A surface of strands and loops poses a mixed chemical problem: polar groups need new partners when a binder displaces their water, while the nonpolar side chains between them need a matching shape. Here that surface belongs to a bacterial protein containing the L25 domain of large ribosomal subunit protein bL25, and the binder is an antibody Fv. All structures and outcomes are computed, so statements about binding describe predicted interface quality, untested by experiment.

Target sequence: MYMAISATVHQGLTKGQRKEWRRKGYATAVLYGKGRAPLQLLVPAHEVIQAVVQQGGKKNAVLELSIQNGSAAVYQVRVKEIQRHLTSHEPIHFDFHVQDASGTV

Starting antibody: VH: QVQLVQSGAEVKKPGASVKVSCKASGYNDTNLAVNWMRQAPGQGLEWMGWIIPRNGKTKYADKFQGRVTFTLDTSISTAYMELSRLRSDDTAVYYCARLDLNPQSLVYWGQGTLVTVSS VL: DVVMTQSPLSLPVTLGQPASISCRSSQSLLDPFGITYLHWYLQKPGQSPQLLIYKVSNRASGVPDRFSGSGSGTDFTLKISRVEAEDVGVYYCMQDVFYPYTFGQGTKLEIK

Predicted complex (target, then binder):
């Protein structure tokens, strides 16, 4: 069921840097959830959209984000919001909410 | 704020296997890899691999591929490292450590488990 | 494998004096997205390693500001502006961008 998507942590991007990454097919994203600090990400925009479409739309989709820069981590997320460029309608930012299966200890 | 508590020291003969446990207490984020390192006496640190508790995916350093196995018992929040066909140069302190995504580095370390392999 | 080479391997220092440790990697640690995955750990006598500096120059929580990290590409430096007795131990640089993850040989800091 889960579509695997590579994600990369970043520490904040300038407007010019975000534009350059968009030209390379990447959108910015934030990963957030209960009890965790938000994480700023770059994701391959087309792959995220494809995964959402294949799962019947934003309300139904659960994605697996694989964070591979540095030590490995995996999150199952829902796409909470998709921000799109006003005229081209290309995705420019995603809000990912962690679907936390391990929120207890 | 997670604490990693490892099993006690072990003495093994060459050719045997050893299984070291690493139990997490406190908040334990199963999305994050548990890494295994070792440190031979008087030597530096050596990475052995990781396991991600959420999906059981593993990565082994090539040096240990075929001899090391990482497993989990999620019911007791415990990761295991098993090293087979032990040799005297496997004598080391073995550590588990867990990533924290902010700072995106190994923040939480177990206390270490001395494994001695002697003939 | 990415080889991490530290110098010096032994570092006797007088209390209150600065210390500097070099770490070189056999290839660039810059990932394609502009982040450098070079970290510094301190292993105090009889203890597990503890994170000191992450991603070249960021101090871990609770680490005093007398510790600083710098560098880029393949050349990295850890500096201690004024060495204190509690700084004794072995310092390791570490990369976790290429498999296998690798550590430097360690630098043993001692008070002379």
């Amino acid at each position: 069921m889960y579509m695997a998507i590579s994600a990369t942590v970043h520490q904040g991007l300038t407007k010019g840097q975000r534009k350059e990454w968009r030209r390379k097919g990447y959108a910015t994203a934030v990963l957030y959830g209960k009890g965790r600090a938000p994480l700023q990400l770059l994701v391959p925009a087309h792959e995220v959209i494809q995964a959402v479409v294949q799962q019947g739309g934003k309300k139904n989709a659960v994605l697996e984000l694989s964070i591979q820069n540095g030590s490995a981590a995996v999150y199952q997320v829902r796409v909470k919001e998709i921000q799109r460029h006003l005229t081209s309608h290309e995705p420019i930012h995603f809000d990912f909410h962690v679907q936390d299966a391990s929120g207890t200890v | 704020q997670v604490q990693l508590v490892q099993s006690g020291a072990e003495v093994k003969k060459p050719g045997a296997s050893v299984k070291v446990s690493c139990k997490a207490s406190g908040y334990n984020d199963t999305n994050l890899a548990v890494n295994w390192m070792r440190q031979a006496p008087g030597q530096g640190l050596e990475w052995m691999g990781w396991i991600i508790p959420r999906n059981g995916k593993t990565k082994y350093a090539d040096k240990f591929q075929g001899r090391v196995t990482f497993t989990l018992d999620t019911s007791i929040s415990t990761a295991y490292m098993e090293l087979s066909r032990l040799r005297s140069d496997d004598t080391a302190v073995y550590y588990c450590a867990r990533l924290d995504l902010n700072p995106q580095s190994l923040v939480y370390w177990g206390q270490g488990t001395l494994v001695t392999v002697s003939s | 494998d990415v080889v991490m080479t530290q110098s010096p391997l032994s570092l006797p220092v007088t209390l209150g004096q600065p210390a500097s440790i070099s770490c070189r990697s056999s290839q660039s640690l810059l990932d394609p997205f502009g982040i450098t995955y070079l970290h510094w750990y301190l292993q105090k006598p009889g203890q597990s390693p503890q994170l000191l500096i992450y991603k070249v120059s960021n101090r871990a929580s609770g680490v005093p500001d007398r510790f600083s990290g710098s560098g880029s590409g393949t050349d990295f430096t850890l500096k201690i502006s004024r060495v204190e007795a509690e700084d004794v131990g072995v310092y390791y640089c570490m990369q976790d961008v290429f498999y296998p993850y690798t550590f430097g040989q360690g630098t043993k800091l001692e008070i002379k």

Numbering runs sequentially along each chain. Antibody residues are marked heavy or light, and unmarked residues are the target's. Each candidate is compared with the parent, the best design so far.

What happens on changing heavy threonine 30 to proline, in CDR-H1? The predicted effect is neutral, and the parent stays. Neither residue holds a steady contact with the target. Heavy Arg54 loses its hydrogen bond to Gln76, at no apparent cost.

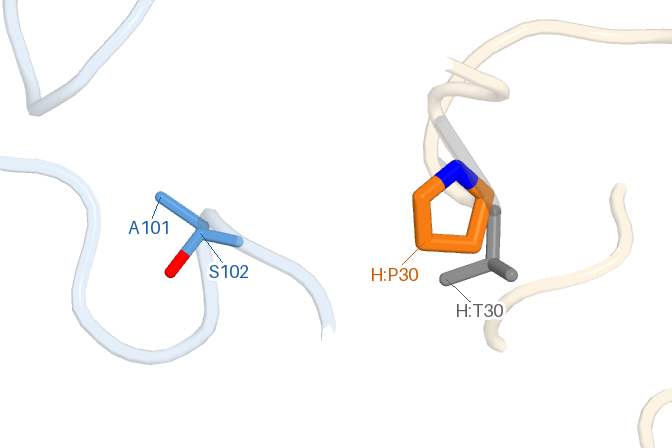
Heavy threonine 30 to proline, with the old side chain in gray, the new in orange, and target Ala101 and Ser102 in blue. Each close-up shows one of several predicted models, with close polar atoms joined by dashes; the text follows the consensus of the predictions, so the two can differ.

How does changing heavy alanine 33 to tyrosine fare? The predicted effect is strongly negative, and the change is dropped. The alanine forms a backbone-to-backbone hydrogen bond with Ala72, whereas with tyrosine the antibody cannot be placed reliably on the target. Backbones this close probably leave no room for an aromatic ring.

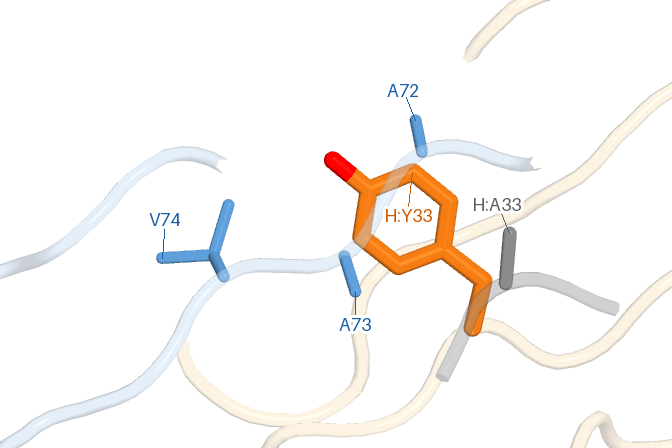
Heavy alanine 33 to tyrosine, with target Ala72, Ala73 and Val74.

What about light aspartate 31 to asparagine, in CDR-L1? The prediction hardly moves, so the parent stands. Aspartate only grazes Thr8 and Asn69, and asparagine makes no lasting contact, suggesting that the charge matters little here.

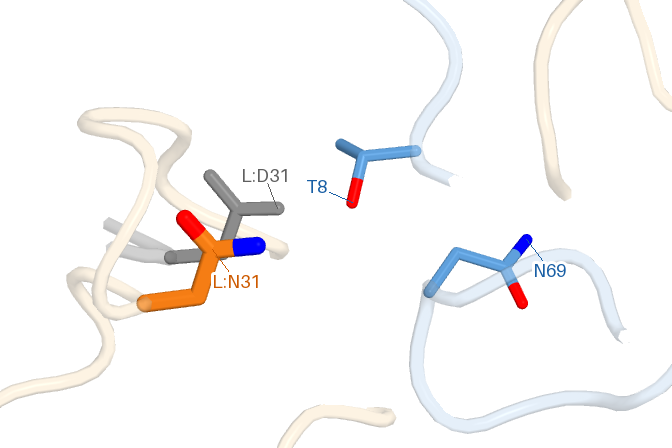
Light aspartate 31 to asparagine, with target Thr8 and Asn69.

What follows from changing heavy tyrosine 27 to serine, in CDR-H1? The predicted effect is neutral, and tyrosine stays. Its hydrogen bond to Arg36 appears dispensable, since the shorter serine supplies no steady contact in its place.

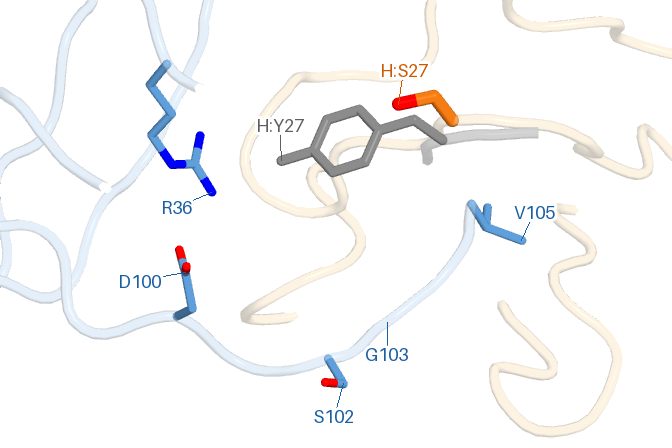
Heavy tyrosine 27 to serine, with target Arg36, Asp100 and Ser102.

How does the interface respond to light aspartate 96 to asparagine, in CDR-L3? The predicted effect is positive, making this candidate the parent. Aspartate rests against Gly70 and hydrogen-bonds to the Ser71 backbone. Asparagine keeps the packing but bonds to the Gly70 backbone, through both its side chain and its own backbone. Nearby, light Tyr37 gains a bond to the Asn69 backbone, while light Tyr101 leaves Ser71. An amide can donate hydrogen bonds and is easier to bury than a charge, which may suit this loop.

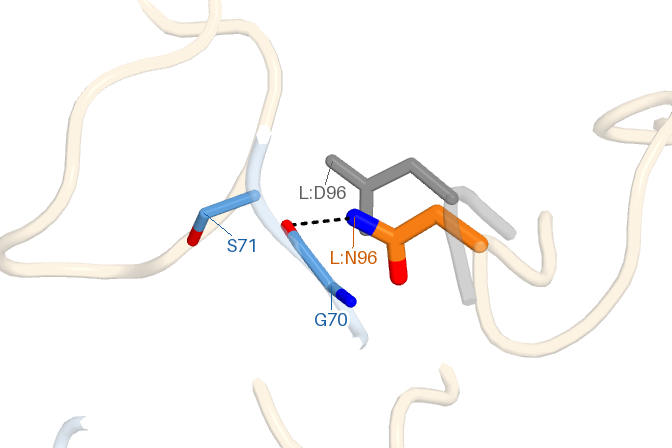
Light aspartate 96 to asparagine, with target Gly70 and Ser71.

What comes of combining heavy asparagine 31 to serine, light asparagine 96 to serine and light valine 97 to leucine? Their predicted effect is negative, and none is kept. Heavy Ser31 still holds Val74 and Tyr75, and light Leu97 gives up only a faint touch on Asn69. Light Ser96, however, loses the hydrogen bonds to Gly70. That loss plausibly outweighs new packing by light Ile35 on Val9, His10 and Gln11, though no change is isolated.

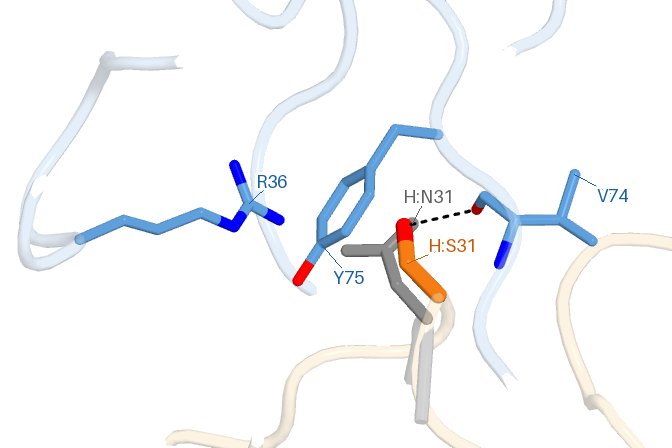
Heavy asparagine 31 to serine, with target Arg36, Val74 and Tyr75.

What does heavy threonine 30 to proline do in the present parent? Again the predicted effect is neutral, and threonine remains. Neither residue engages the target steadily, although hydrogen bonds from the light chain shift around Asn69 and Gly70.

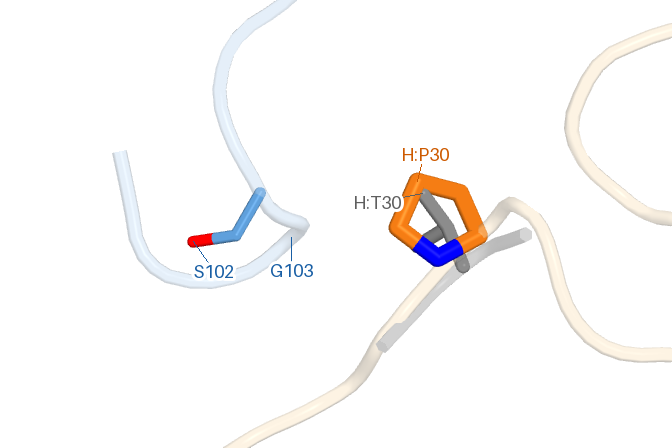
Heavy threonine 30 to proline, with target Ser102 and Gly103.

How do heavy leucine 32 to isoleucine, heavy leucine 99 to valine and heavy glutamine 104 to asparagine fare together? The predicted effect is positive, and all three carry forward. In CDR-H1, heavy Ile32 brushes Ala72, Ala73 and Tyr75, as leucine does. In CDR-H3, heavy Val99 retains the packing on Ser71, while heavy Asn104 trades glutamine's hold on Val9 and Ser71 for glancing contact with Val9 and Gly70. Elsewhere, heavy Asp29 gains a hydrogen bond and packing with Tyr75, and heavy Asn31 settles against Val74. The smaller CDR-H3 residues may let CDR-H1 seat better, but credit belongs to the set.

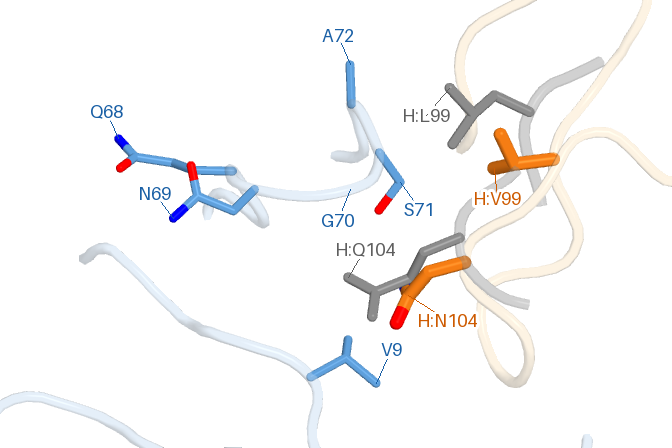
Heavy glutamine 104 to asparagine and heavy leucine 99 to valine, with target Val9, Asn69, Gly70 and Ser71.

What about light proline 32 to lysine, in CDR-L1? With a neutral predicted effect, it is not adopted. Proline just reaches Trp21, whereas lysine hydrogen-bonds to Tyr26. The bond may merely repay the cost of restraining a flexible, well-hydrated side chain.

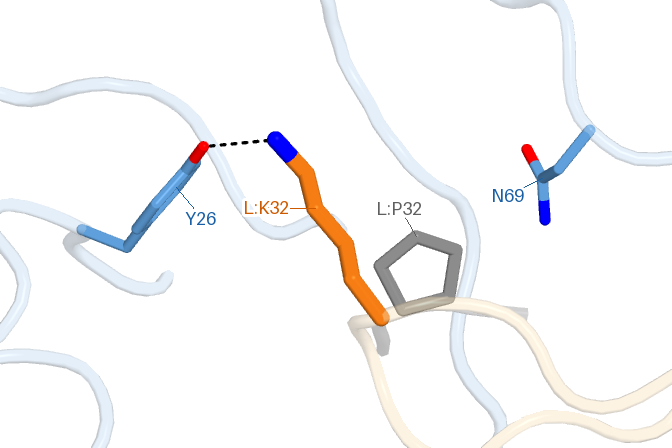
Light proline 32 to lysine, with target Tyr26 and Asn69.

What if light proline 32 to lysine comes with heavy lysine 57 to glutamate and light tyrosine 37 to leucine? This candidate has a positive predicted effect and becomes the parent. Heavy Glu57, in CDR-H2, grazes Val74 where lysine has no steady contact, and light Lys32 only skims Trp21. Light Leu37 keeps tyrosine's packing on Asn69 but releases Gly70, against which light Tyr101 now packs, hydrogen-bonding to its backbone. The smaller leucine may make room for that ring, although it is never tested alone.

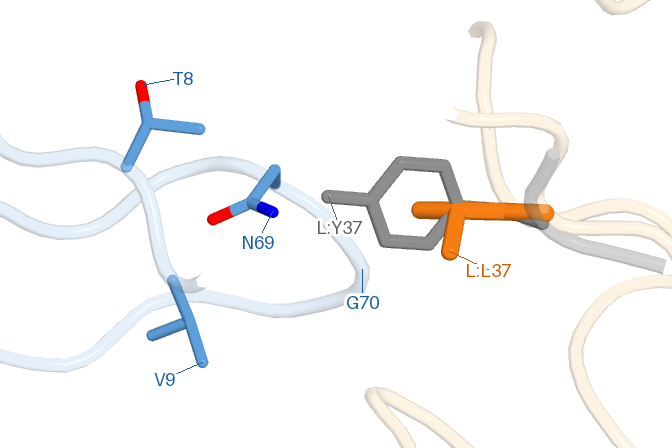
Light tyrosine 37 to leucine, with target Thr8, Val9, Asn69 and Gly70.

How does light tyrosine 99 to serine, in CDR-L3, compare? The predicted effect is negligible, and the parent is retained. The ring barely reaches Gln68, and serine has no stable contact. Light Leu37 slips off Asn69 and light Tyr101 loses its bond to Gly70, so neither interaction seems essential.

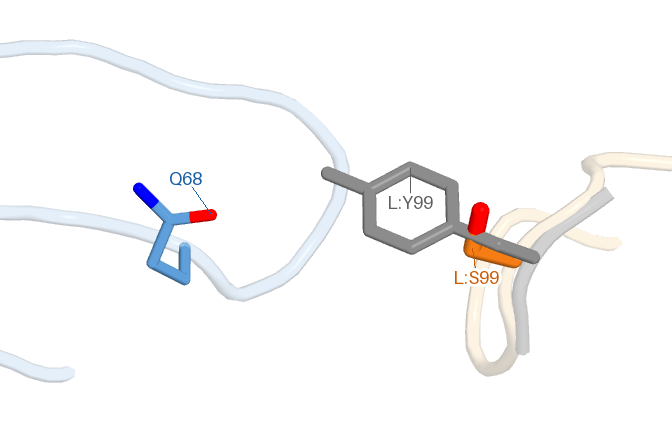
Light tyrosine 99 to serine, with target Gln68.

What results from heavy valine 34 to threonine, heavy asparagine 102 to glutamine and heavy asparagine 104 to glutamine? The predicted effect is neutral, leaving the parent in place. Heavy position 34 stays clear of the target. Heavy Gln102 replaces faint contacts with hydrogen bonds to Gln11 and the Pro38 backbone, and heavy Gln104 adds packing on Val9 while still bonding to the Asn69 backbone. Losses may offset these gains, including the salt bridge from heavy Arg54 to Asp100 and the packing of heavy Leu101 on Ile67.

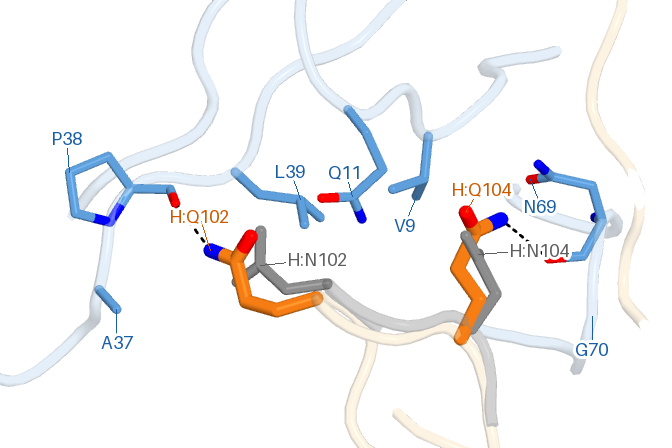
Heavy asparagines 102 and 104 to glutamine, with target Val9, Gln11, Pro38 and Asn69.

What happens with heavy tyrosine 27 to aspartate, heavy asparagine 31 to arginine and heavy valine 99 to glutamine? The predicted effect is negative, and the set is discarded. Heavy Asp27 loses the ring's packing on Gly35 and Thr104. Heavy Arg31 keeps the backbone bond to Val74 and reaches the backbones of Lys34 and Asp100, while heavy Gln99 adds bonds to those of Gly70 and Ala72. However, heavy Asp29 loses its salt bridge to Arg36 and its packing on Tyr75, and heavy Asn35 its bond to Ser71. The new polar contacts may be worth less than those displaced.

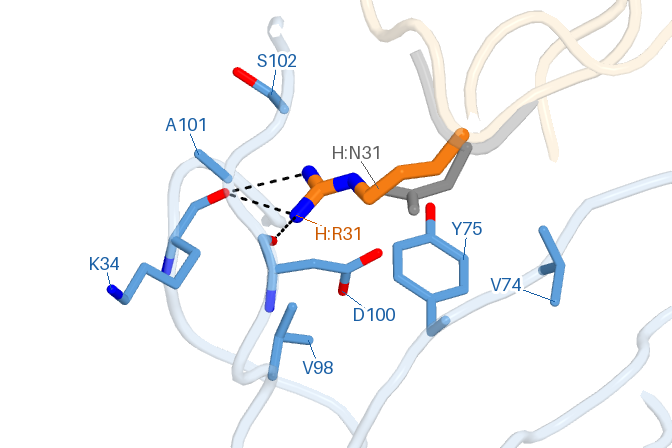
Heavy asparagine 31 to arginine, with target Lys34, Val74, Tyr75 and Asp100.

How does a candidate with heavy asparagine 102 to glutamine, light leucine 37 to phenylalanine and light tyrosine 101 to proline fare? A strongly negative predicted effect rules it out. Heavy Gln102 bonds to the Pro38 backbone and lies against Leu39, and light Phe37 still meets Asn69. Light Pro101 stays against Gly70 but loses tyrosine's hydrogen bond, while heavy Asn35 lets go of Ser71 and heavy Ile52 of Ala72. Both the glutamine and the loss of that Gly70 bond occur in neutral candidates, so a likelier cause is distortion from the rigid proline or bulkier phenylalanine.

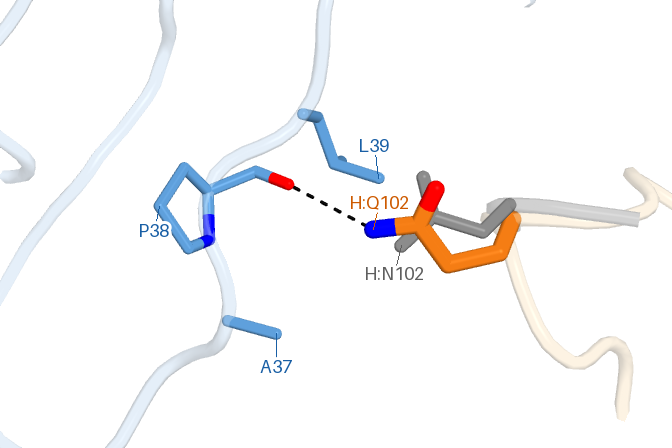
Heavy asparagine 102 to glutamine, with target Ala37, Pro38 and Leu39.

What about heavy asparagine 102 to serine, light lysine 32 to valine and light isoleucine 35 to valine? Here the predicted effect is negative, so the parent stays. The first two positions touch the target only faintly, before and after. Light Val35 loses isoleucine's packing on His10, and light Leu37 and light Tyr101 stop packing against Asn69 and Gly70. A looser light-chain fit may be responsible.

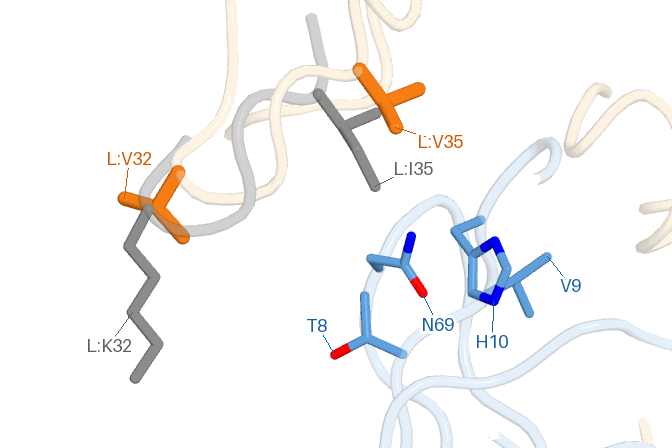
Light isoleucine 35 to valine and light lysine 32 to valine, with target Thr8, Val9, His10 and Asn69.

What does heavy tyrosine 27 to asparagine do? Its predicted effect is neutral, and it is not kept. Packing on Gly35 and Thr104 disappears, as does the salt bridge from heavy Arg54 to Asp100. As with serine here, the ring appears to contribute little.

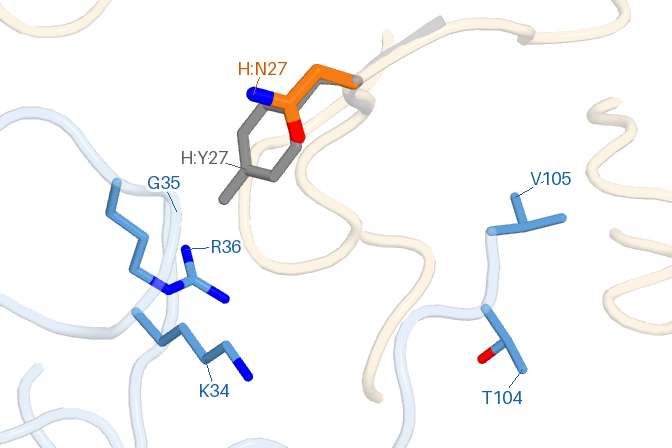
Heavy tyrosine 27 to asparagine, with target Gly35, Arg36 and Thr104.

The best design overall is the standing parent, whose confidently modelled interface is predicted to be far better than the starting one. It carries heavy Ile32, Glu57, Val99 and Asn104 on one chain, and light Lys32, Leu37 and Asn96 on the other.

Final antibody: VH: QVQLVQSGAEVKKPGASVKVSCKASGYNDTNIAVNWMRQAPGQGLEWMGWIIPRNGETKYADKFQGRVTFTLDTSISTAYMELSRLRSDDTAVYYCARVDLNPNSLVYWGQGTLVTVSS VL: DVVMTQSPLSLPVTLGQPASISCRSSQSLLDKFGITLLHWYLQKPGQSPQLLIYKVSNRASGVPDRFSGSGSGTDFTLKISRVEAEDVGVYYCMQNVFYPYTFGQGTKLEIK

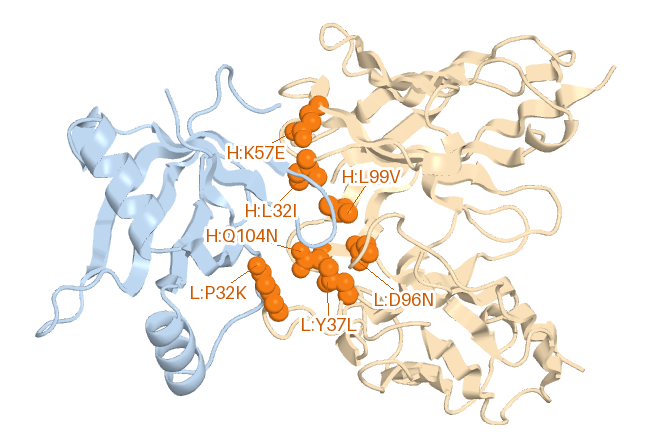
The final complex, with the target in pale blue, the binder in pale orange, and side chains that differ from the start as orange spheres.

The predictions favor a binder that closely follows the target from Asn69 to Tyr75. At the loop, they prefer a neutral amide at light 96 that bonds to the Gly70 backbone, the only gain traced to a single change. Leucine at light 37, tyrosine at light 101 and compact residues at heavy 99 and 104 fit around it, and isoleucine at light 35 reaches His10, though the evidence for these comes from combined changes. Along the strand, heavy Asn31 and the small heavy Ala33 pair their backbones with Val74 and Ala72.

Other positions support the modelled interface without having been varied: acidic heavy Asp29 faces Arg36, polar heavy Asn35 bonds to Ser71, nonpolar heavy Leu101 sits among Leu39, Ile67, Ala73 and Tyr75, and aromatic light Phe33 meets Thr8, Trp21 and Tyr26. Heavy positions 27 and 30 and light positions 31 and 99 tolerate the single changes tried.

The predictions argue against a bulky ring at heavy 33 and, less certainly, against serine at light 96, proline at light 101 together with phenylalanine at light 37, and long polar side chains that add hydrogen bonds while unsettling existing contacts.